The target was a HEAT repeat domain-containing protein from Methanofollis.

Target sequence: MHHFEDKTVFQLYLSAKNDTEPMVNDIQRDAVDLLGIMAQKGNAEAYDALNALADAPMIHPLLREQIRQTARIAPPATK

Starting antibody Fv, numbered sequentially along each chain: VH: QVQLVQSGAEVKKPGASVKVSCKAFGYTFLSHTYHWVRQAPGQGLEWVGWIQPYDGKTNYAQKFQGRVTMTRDTSISTAYMELSRLRSDDTAVYYCARSRIFTLKFEIWGQGTMVTVSS VL: DIQMTQSPSSVSASVGDRVTIACRASESVEFFLNWYQQRPGKAPQLLIYADDILQSGVPSRFSGSGSGTDFTLTINSLQPEDFATYYCQQGINSTSTFGGGTKLEIK

In silico complex, binder last:
């Protein structure tokens, strides 16, 4: 399990990773959307969380593709 | 499209309680957070708290702890706010509003319910 | 609790003017700052969320800016229908606080 120091990022990561339904739910979409916004604005842990979610074995394929597209357009890493 | 319809105006005496309802129309009641925001005449907006219908979890502004109770009935997609031990300064329009679970932006608002507290 | 301070409390401007409204938080609310318009007798309407993202259907003359604790709502080319009260609101840590509001009067 990945750990993030930013409490908000960690909460969003856990909520998006928790797939208890056969279809992508609105709670997971909200968490991914917010992580995407944070990453696009330069939050490095949000970017790392998106990459970790994209590789998670339980992620629905439609959500995984959306996560990977979001992570590809995130701002450059600081170093 | 989602719509929030609130119960009608209430007139109460000090010391009484009031219960306001907010009925959601649409398929997403369980996946959203329902907020209550009040506005005294000529004043600004004041957040009271929220309820999450999925599990009934609530979070109240510190000012209202001990006087407010928020509940829901998932079978009729309705959220409730009950305010007890009413005072004249509780006179306000009470709005319900909907946000996402993590992104607390109030996209959809009810029409408001006027609650008047007078002796 | 996070305090939200708006300034000015009121402003008068002419059609076509550029107006700015400031919002300051007592601690960082970055990513969680929203703006609302409330016309007299109506429920508030969301304008801007996540600091600077324009809500769908909101005219492009509205924009948000700022980060951390200091945020600005800008209205470019003020229109007569923009007469209203404007509120900032923070939604960090699953709580919410509104600013005191700014009344915009059109000359």
């Amino acid at each position: 399990m990945h750990h993030f120091e930013d409490k908000t990022v960690f909460q969003l990561y856990l909520s998006a990773k928790n797939d208890t339904e056969p279809m992508v739910n609105d709670i997971q979409r909200d968490a991914v959307d917010l992580l995407g916004i944070m990453a696009q604005k330069g939050n490095a842990e949000a970017y790392d969380a998106l990459n970790a979610l994209a590789d998670a074995p339980m992620i629905h394929p439609l959500l995984r593709e959306q996560i990977r597209q979001t992570a590809r357009i995130a701002p450059p890493a600081t170093k | 499209q989602v719509q929030l319809v609130q119960s009608g105006a209430e007139v109460k005496k000090p010391g009484a309680s009031v219960k306001v309802s907010c009925k959601a129309f649409g398929y997403t009641f369980l996946s959203h957070t329902y907020h209550w925001v009040r506005q005294a005449p000529g004043q600004g907006l004041e957040w009271v708290g929220w309820i999450q219908p999925y599990d009934g979890k609530t979070n109240y502004a510190q000012k209202f702890q001990g006087r407010v109770t928020m509940t829901r009935d998932t079978s009729i997609s309705t959220a409730y706010m009950e305010l007890s031990r009413l005072r004249s300064d509780d006179t306000a329009v009470y709005y319900c509003a909907r946000s996402r679970i993590f992104t607390l932006k109030f996209e959809i608002w009810g029409q408001g319910t006027m609650v008047t507290v007078s002796s | 609790d996070i305090q939200m301070t708006q300034s000015p409390s009121s402003v008068s401007a002419s059609v076509g003017d550029r107006v700015t409204i400031a919002c300051r938080a007592s601690e960082s609310v970055e990513f969680f700052l929203n703006w609302y318009q409330q016309r007299p007798g109506k429920a508030p309407q969301l304008l801007i969320y996540a600091d600077d993202i324009l809500q769908s259907g909101v005219p492009s003359r509205f924009s948000g800016s700022g980060s951390g604790t200091d945020f600005t709502l800008t209205i470019n080319s003020l229109q007569p229908e923009d007469f209203a009260t404007y509120y900032c609101q923070q939604g960090i840590n699953s709580t919410s606080t509104f600013g005191g509001g700014t009344k915009l009067e059109i000359k």

Every structure and effect described here was computed by a predictive model, not measured.

## Variant 1: CDR-H3 and CDR-L1

The replacements were heavy-chain I to V at position 101 and T to I at position 103, with light-chain F to Y at position 32. In the parent, heavy-chain I101 lay against target I27, heavy-chain T103 hydrogen-bonded to target D30, and light-chain F32 contacted target T8 and L34.

Predicted affinity was essentially unchanged, and the parent was kept. Heavy-chain V101 preserved its predecessor's contacts, while I103 rested against target D30, D33 and L34. Light-chain Y32 lost target T8, and heavy-chain F102 lost target Q11, so gains and losses may have cancelled.

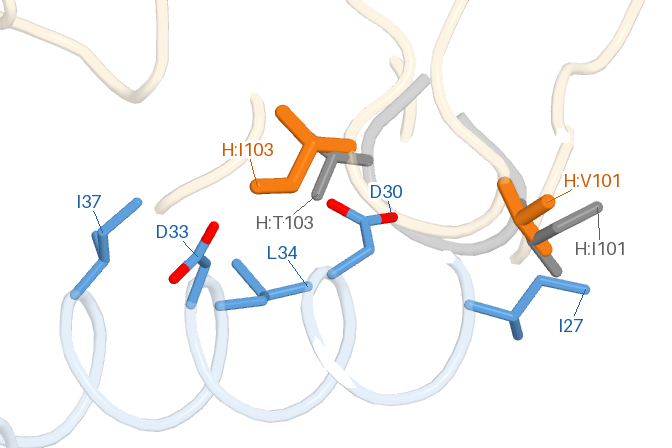
Heavy-chain I to V at position 101 and T to I at position 103 (old side chains gray, new orange) beside target I27, D30, D33 and L34 (blue). Only one of the repeated predictions is pictured each time, with dashes for its possible hydrogen bonds; a bond that most other predictions lack is treated as absent in the text.

## Variant 2: CDR-H3 and CDR-L2

Heavy-chain K to Y at position 105 accompanied light-chain Q to H at position 55. Neither original residue consistently touched the target.

The variant underperformed in silico and was dropped. Neither new residue engaged the target. Heavy-chain I101 and F102 lost target I27 and Q11, respectively, and heavy-chain T103 gained target L34 but lost its backbone hydrogen bond to D30, suggesting an indirect shift of CDR-H3.

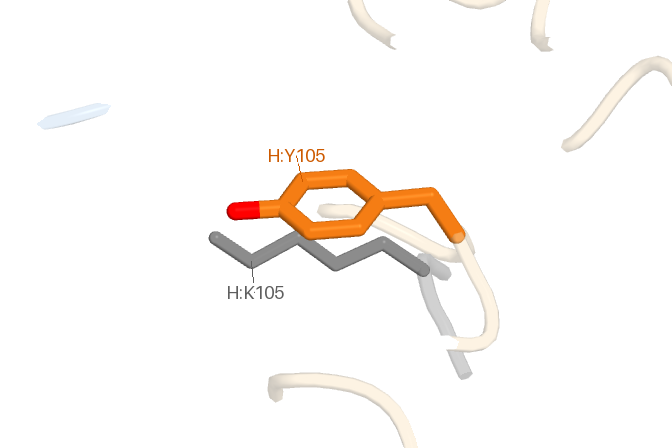
Heavy-chain K to Y at position 105, with no target residue near enough to show.

## Variant 3: CDR-L2

Light-chain A to Q at position 50 and I to Y at position 53 altered two residues resting on target I37.

The pair was predicted to impair binding severely and was discarded. No reliable complex could be modelled. Larger, more polar side chains may fit poorly against this hydrophobic spot, though either replacement could have been responsible.

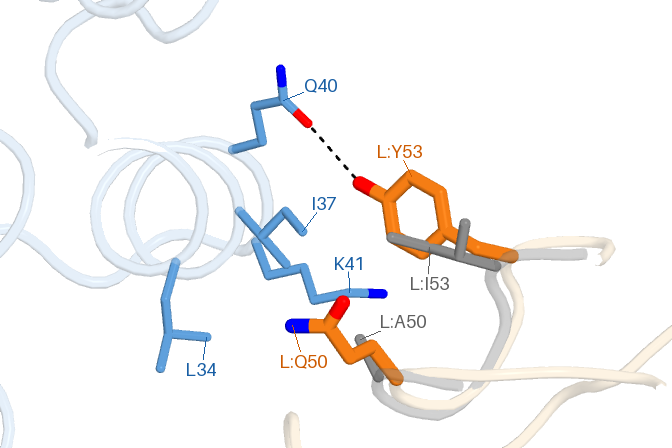
Light-chain A to Q at position 50 and I to Y at position 53, near target I37 and K41.

## Variant 4: CDR-L1

Light-chain F to Y at position 32 was tested alone, adding a hydroxyl to the ring that contacted target T8 and L34.

Predicted affinity was far lower, so the parent remained. The antibody could not be placed with confidence. A hydroxyl may have been costly to bury in this parent, but no contacts were available to support that idea.

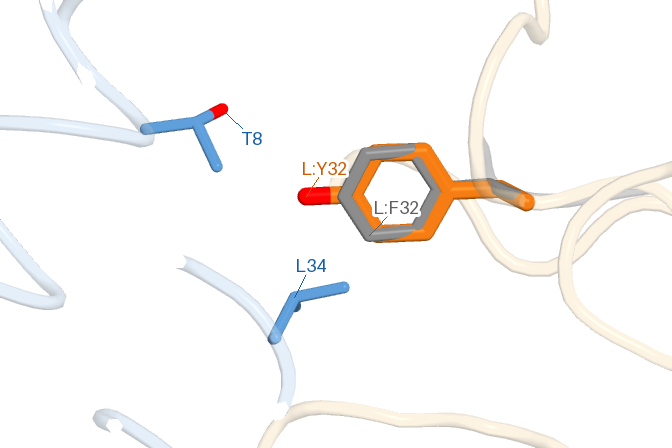
Light-chain F to Y at position 32, beside target T8 and L34.

## Variant 5: CDR-H3

The heavy chain received R to H at position 100 and F to I at position 102. Its R100 had formed a salt bridge with target D33, and its F102 had nestled among target Q11, L12, S15, I27, D30 and A31.

This variant was predicted to bind much worse and was rejected. Its binding mode was unresolved. Short, mostly neutral histidine would probably lose the salt bridge, and isoleucine would fill less space than the ring, but the effects were not separated.

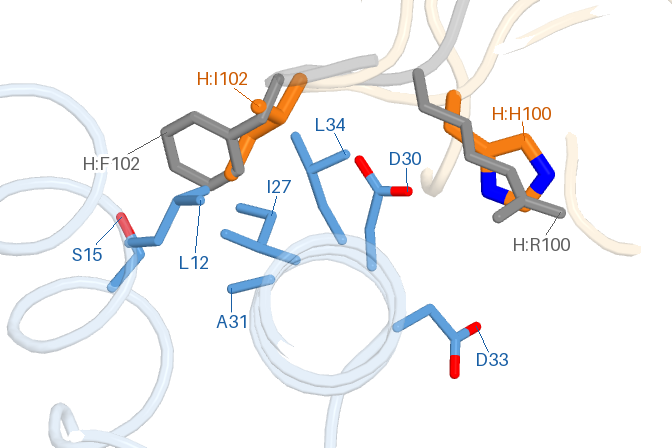
Heavy-chain R to H at position 100 and F to I at position 102, with target L12, I27, D30 and D33.

## Variant 6: CDR-H3

Heavy-chain T to S at position 103 removed a methyl group from a residue whose backbone and side chain both hydrogen-bonded to target D30.

Predicted binding was about the same, and threonine stayed. Serine only grazed target D30 and L34. Heavy-chain I101 lost target I27 and light-chain A50 lost target I37, while light-chain I53 gained target K41. The threonine's hydrogen bonds apparently offered little net benefit.

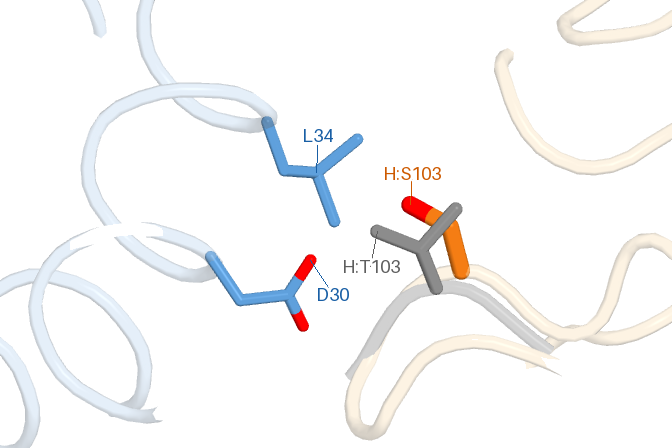
Heavy-chain T to S at position 103, near target D30 and L34.

## Variant 7: CDR-H1

Heavy-chain Y to I at position 34 replaced a residue without persistent target contacts.

The variant performed much like the parent in silico and was not adopted. Isoleucine also stayed clear of the target, suggesting that the interface did not depend on a ring here.

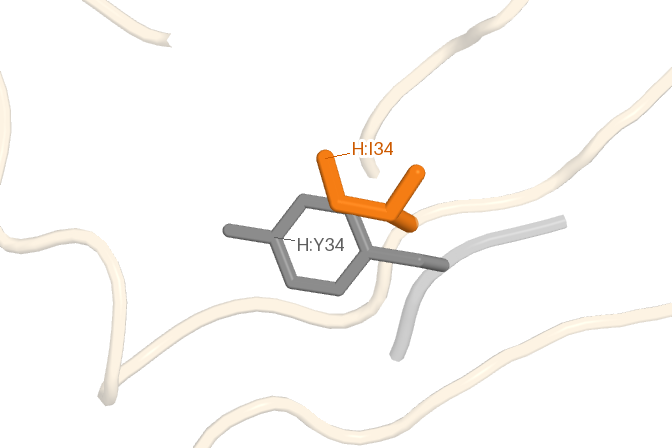
Heavy-chain Y to I at position 34, with no target residue within drawing range.

## Variant 8: CDR-H1, CDR-H3 and CDR-L1

Heavy-chain T to Y at position 28 and F to N at position 102 joined light-chain F to I at position 31. Heavy-chain T28 had brushed target D26, heavy-chain F102 had occupied the patch around target L12, I27 and A31, and light-chain F31 had covered target M38 and K41.

The combination was predicted to destabilize the complex greatly and was abandoned. No dependable arrangement emerged. Removing both rings plausibly cost hydrophobic packing, which small, polar asparagine would be ill suited to restore.

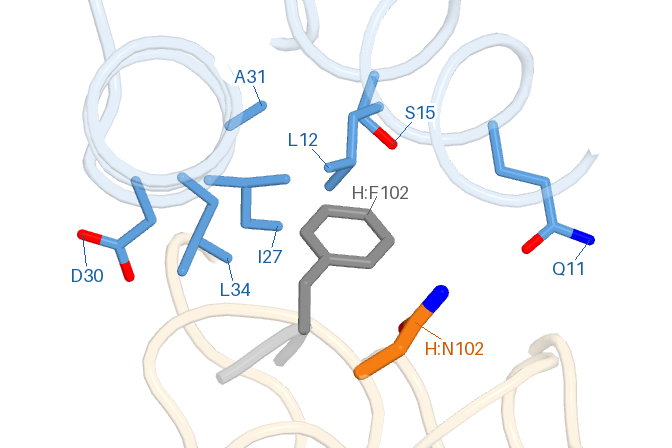
Heavy-chain F to N at position 102, among target L12, S15, I27, D30 and A31.

## Variant 9: CDR-H1 and CDR-H3

Heavy-chain S to K at position 31 was paired with R to H at position 100. The serine had hydrogen-bonded to target D26, and the arginine had touched target D30 and paired with D33.

The variant underperformed by a wide margin in silico and was set aside. Its placement on the target was uncertain. Adding a lysine apparently could not substitute for the original geometry along these aspartates.

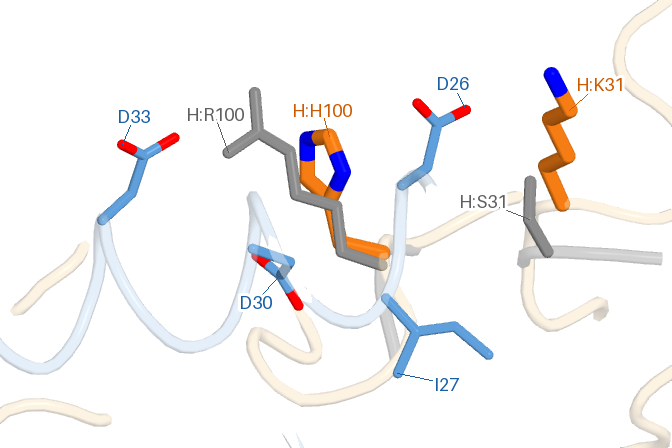
Heavy-chain S to K at position 31 and R to H at position 100, with target D26, D30 and D33.

## Variant 10: CDR-H3

Heavy-chain T to I at position 103 was made alone, removing the hydroxyl that hydrogen-bonded to target D30.

The replacement was predicted to improve binding, and this variant became the parent. Isoleucine kept the backbone hydrogen bond and pressed against target D30 and L34, although heavy-chain F102 lost target Q11. Hydrophobic contact with the leucine probably outweighed the lost side-chain hydrogen bond.

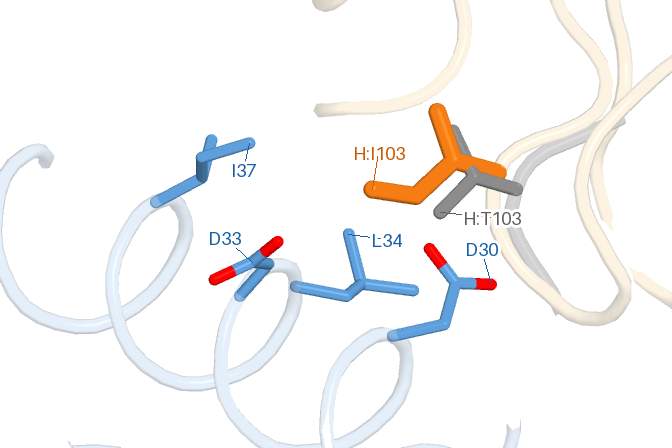
Heavy-chain T to I at position 103, beside target D30, D33, L34 and I37.

## Variant 11: CDR-H1 and CDR-L1

Heavy-chain H to Y at position 32 was combined with light-chain F to Y at position 32. The histidine had no regular target partner, and the phenylalanine touched target T8 and L34.

Predicted affinity was lower than the new parent's, and neither replacement was kept. Heavy-chain Y32 made no lasting contact, while light-chain Y32 held target L34 but lost T8, a possible source of the decline.

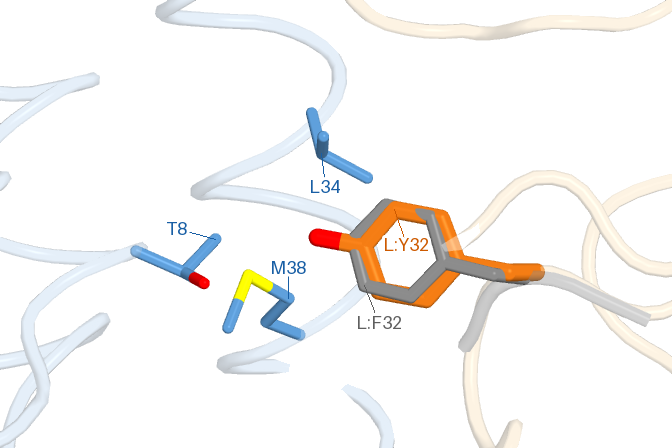
Light-chain F to Y at position 32, near target T8, L34 and M38.

## Variant 12: CDR-H2 and CDR-L1

Heavy-chain K to N at position 57, a site without stable target contacts, accompanied light-chain F to Y at position 32, where the ring met target T8 and L34.

The variant was predicted to bind worse and was dropped. Heavy-chain N57 remained unengaged, and heavy-chain I103 gained target D33. Light-chain Y32 again lost target T8, consistent with a cost from tyrosine in this setting.

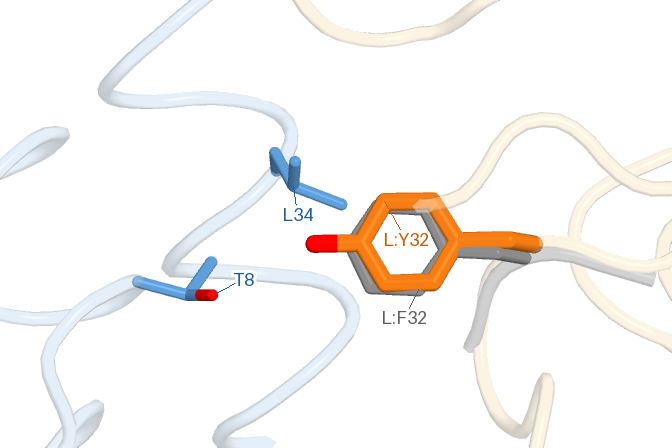
Light-chain F to Y at position 32, with target T8 and L34.

## Variant 13: CDR-H2 and CDR-H3

The heavy-chain replacements were Y to T at position 54 and I to Y at position 103. The former site had no sustained target contact, while the latter engaged target D30 and L34.

Predicted affinity fell sharply, leaving the parent in place. Heavy-chain Y103 retained target L34 but lost D30, including the backbone hydrogen bond. Light-chain F32 and I53 lost target L34 and I37, respectively. The bulky ring may have wedged the surfaces apart, although its effect was not isolated.

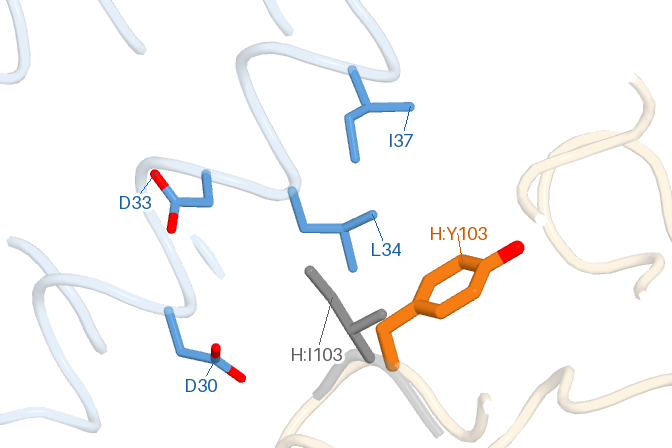
Heavy-chain I to Y at position 103, beside target D30, D33, L34 and I37.

## Variant 14: CDR-H2, CDR-L1 and CDR-L2

Heavy-chain Q to L at position 52 joined light-chain F to Y at position 32 and D to A at position 51. The glutamine had no consistent target contact, the phenylalanine touched target T8 and L34, and the aspartate skimmed target K41.

This variant outperformed the parent in silico, and all three replacements were carried forward. Of the new residues, only light-chain Y32 reached the target, lightly touching L34. Light-chain F31, however, spread onto target L34 and I37, and heavy-chain I103 shifted its packing from target D30 to D33. This rearrangement may explain the gain, which could not be assigned to any single replacement.

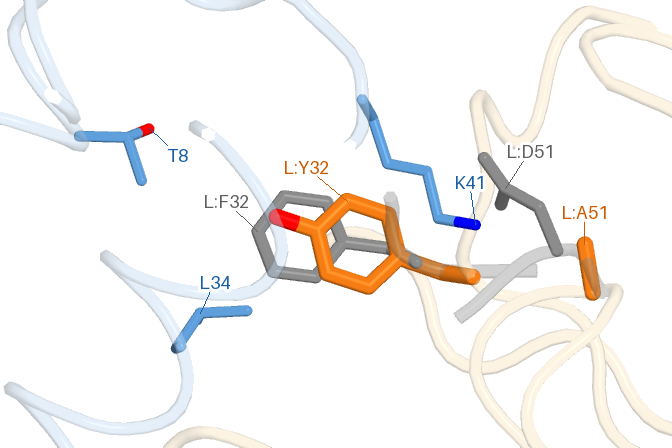
Light-chain F to Y at position 32 and D to A at position 51, with target T8, L34 and K41.

## Variant 15: CDR-H3 and CDR-L3

Heavy-chain I to V at position 101 was paired with light-chain G to W at position 91. The isoleucine had contacted target I27 and made a backbone hydrogen bond to target D30, whereas the glycine had no regular contact.

The pair was predicted to stabilize the complex and defined the next parent. Valine preserved both interactions, and tryptophan just reached target L34. The large ring might have supported neighbouring loops, but the contacts did not clearly explain the gain.

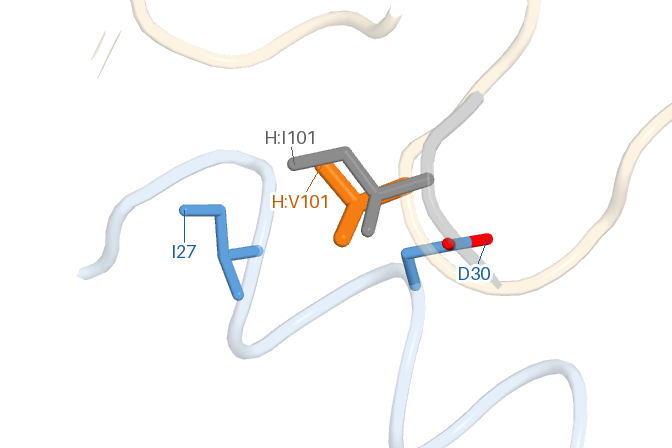
Heavy-chain I to V at position 101, beside target I27 and D30.

## Variant 16: CDR-L1 and framework

The light chain received F to L at position 31 and Y to L at position 49. Its F31 had spanned target L34, I37, M38 and K41, while its Y49 had only brushed target I37.

The variant was predicted to bind worse, and both aromatic residues were retained. Light-chain L49 still grazed target I37, but light-chain L31 reached only target M38 and K41. Leucine was probably too small to cover this hydrophobic stretch.

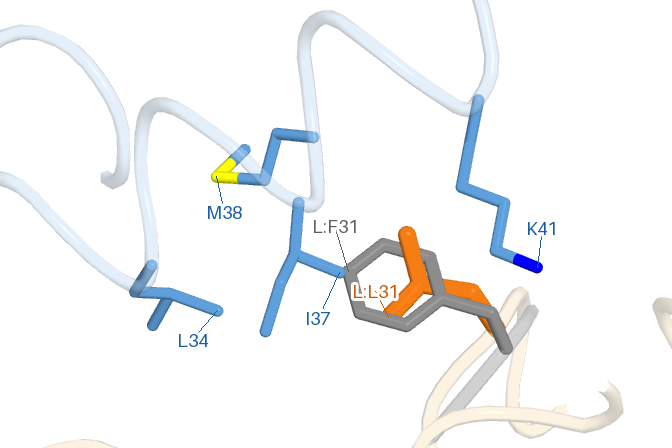
Light-chain F to L at position 31, against target L34, I37, M38 and K41.

## Variant 17: CDR-H3, CDR-L1 and CDR-L2

Heavy-chain F to M at position 102 accompanied light-chain Y to F at position 32 and D to F at position 52. Heavy-chain F102 had contacted target L12, S15, I27, D30 and A31. Light-chain Y32 had skimmed target T8, L34 and M38, and light-chain D52 had formed a salt bridge with target K41.

Together they were predicted to impair binding greatly and were rejected. Methionine kept only target I27 and D30, and light-chain F52 exchanged the salt bridge for packing against target I37 and K41. Light-chain F32 and E30 engaged target T8, but heavy-chain S31 lost its hydrogen bond to target D26, and heavy-chain V101 slid from target I27 to D26. The lost ring packing and charge pairing probably outweighed the new contacts.

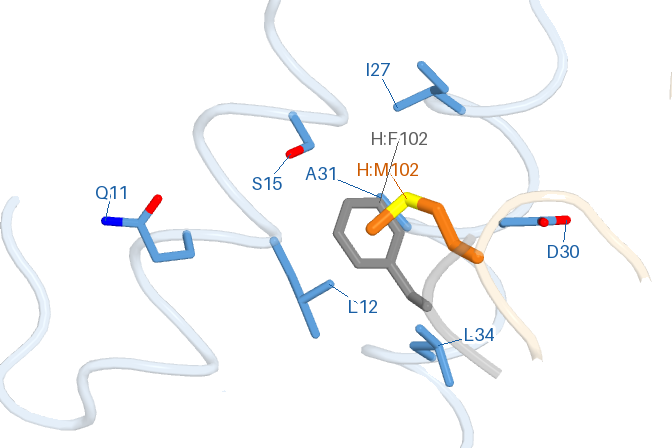
Heavy-chain F to M at position 102, among target L12, S15, I27, D30 and A31.

## Variant 18: CDR-H1

Heavy-chain T to N at position 28 changed a residue in marginal contact with target D26.

Predicted affinity hardly moved, and the parent was kept. Asparagine made no persistent contact, suggesting that this peripheral interaction contributed little.

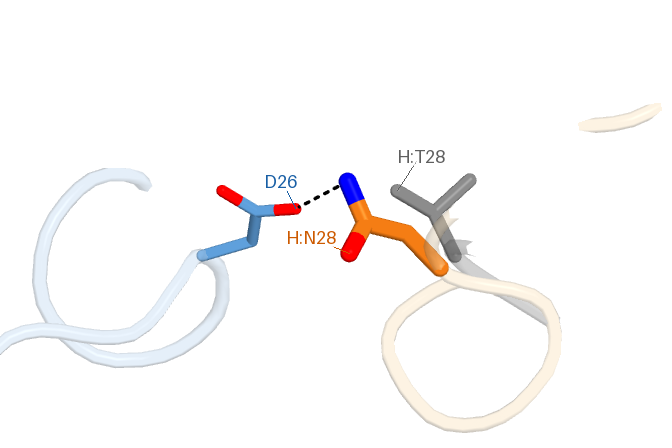
Heavy-chain T to N at position 28, near target D26.

## Final design and predicted preferences

Variant 15 was the best overall and was predicted to bind far better than the starting antibody, with a confidently modelled interface. It differed from the start by heavy-chain L52, V101 and I103 and light-chain Y32, A51 and W91.

Final sequence: VH: QVQLVQSGAEVKKPGASVKVSCKAFGYTFLSHTYHWVRQAPGQGLEWVGWILPYDGKTNYAQKFQGRVTMTRDTSISTAYMELSRLRSDDTAVYYCARSRVFILKFEIWGQGTMVTVSS VL: DIQMTQSPSSVSASVGDRVTIACRASESVEFYLNWYQQRPGKAPQLLIYAADILQSGVPSRFSGSGSGTDFTLTINSLQPEDFATYYCQQWINSTSTFGGGTKLEIK

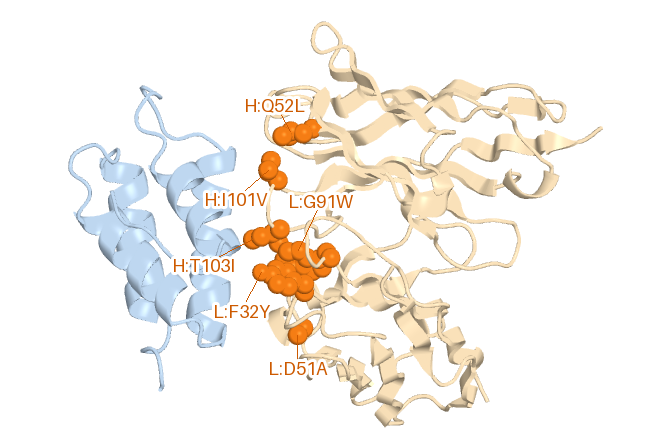
The final complex, with the target pale blue, the antibody pale orange and side chains differing from the start as orange spheres.

The predictions favored hydrophobic coverage of the target's helices, flanked by complementary charges. In the heavy chain, this meant phenylalanine at position 102 against target L12, I27 and A31, valine or isoleucine at 101 against target I27, and isoleucine at 103 against target L34. The backbone of all three hydrogen-bonded to target D30. Heavy-chain R100 supplied a positive charge for target D30 and D33, and heavy-chain S31 a small hydrogen-bonding partner for target D26.

In the light chain, the predictions favored an aromatic ring at position 31 across target L34, I37 and M38, aliphatic A50 and I53 against target I37, and acidic D52 opposite target K41. Tyrosine at light-chain position 32 depended on context, being strongly unfavorable alone yet present in an improved combination.

The changes to avoid, inferred from variants with several replacements, were removing the ring at heavy-chain 102 or light-chain 31, breaking the salt bridges, and placing bulkier, more polar residues at heavy-chain 103 or light-chain 50 and 53.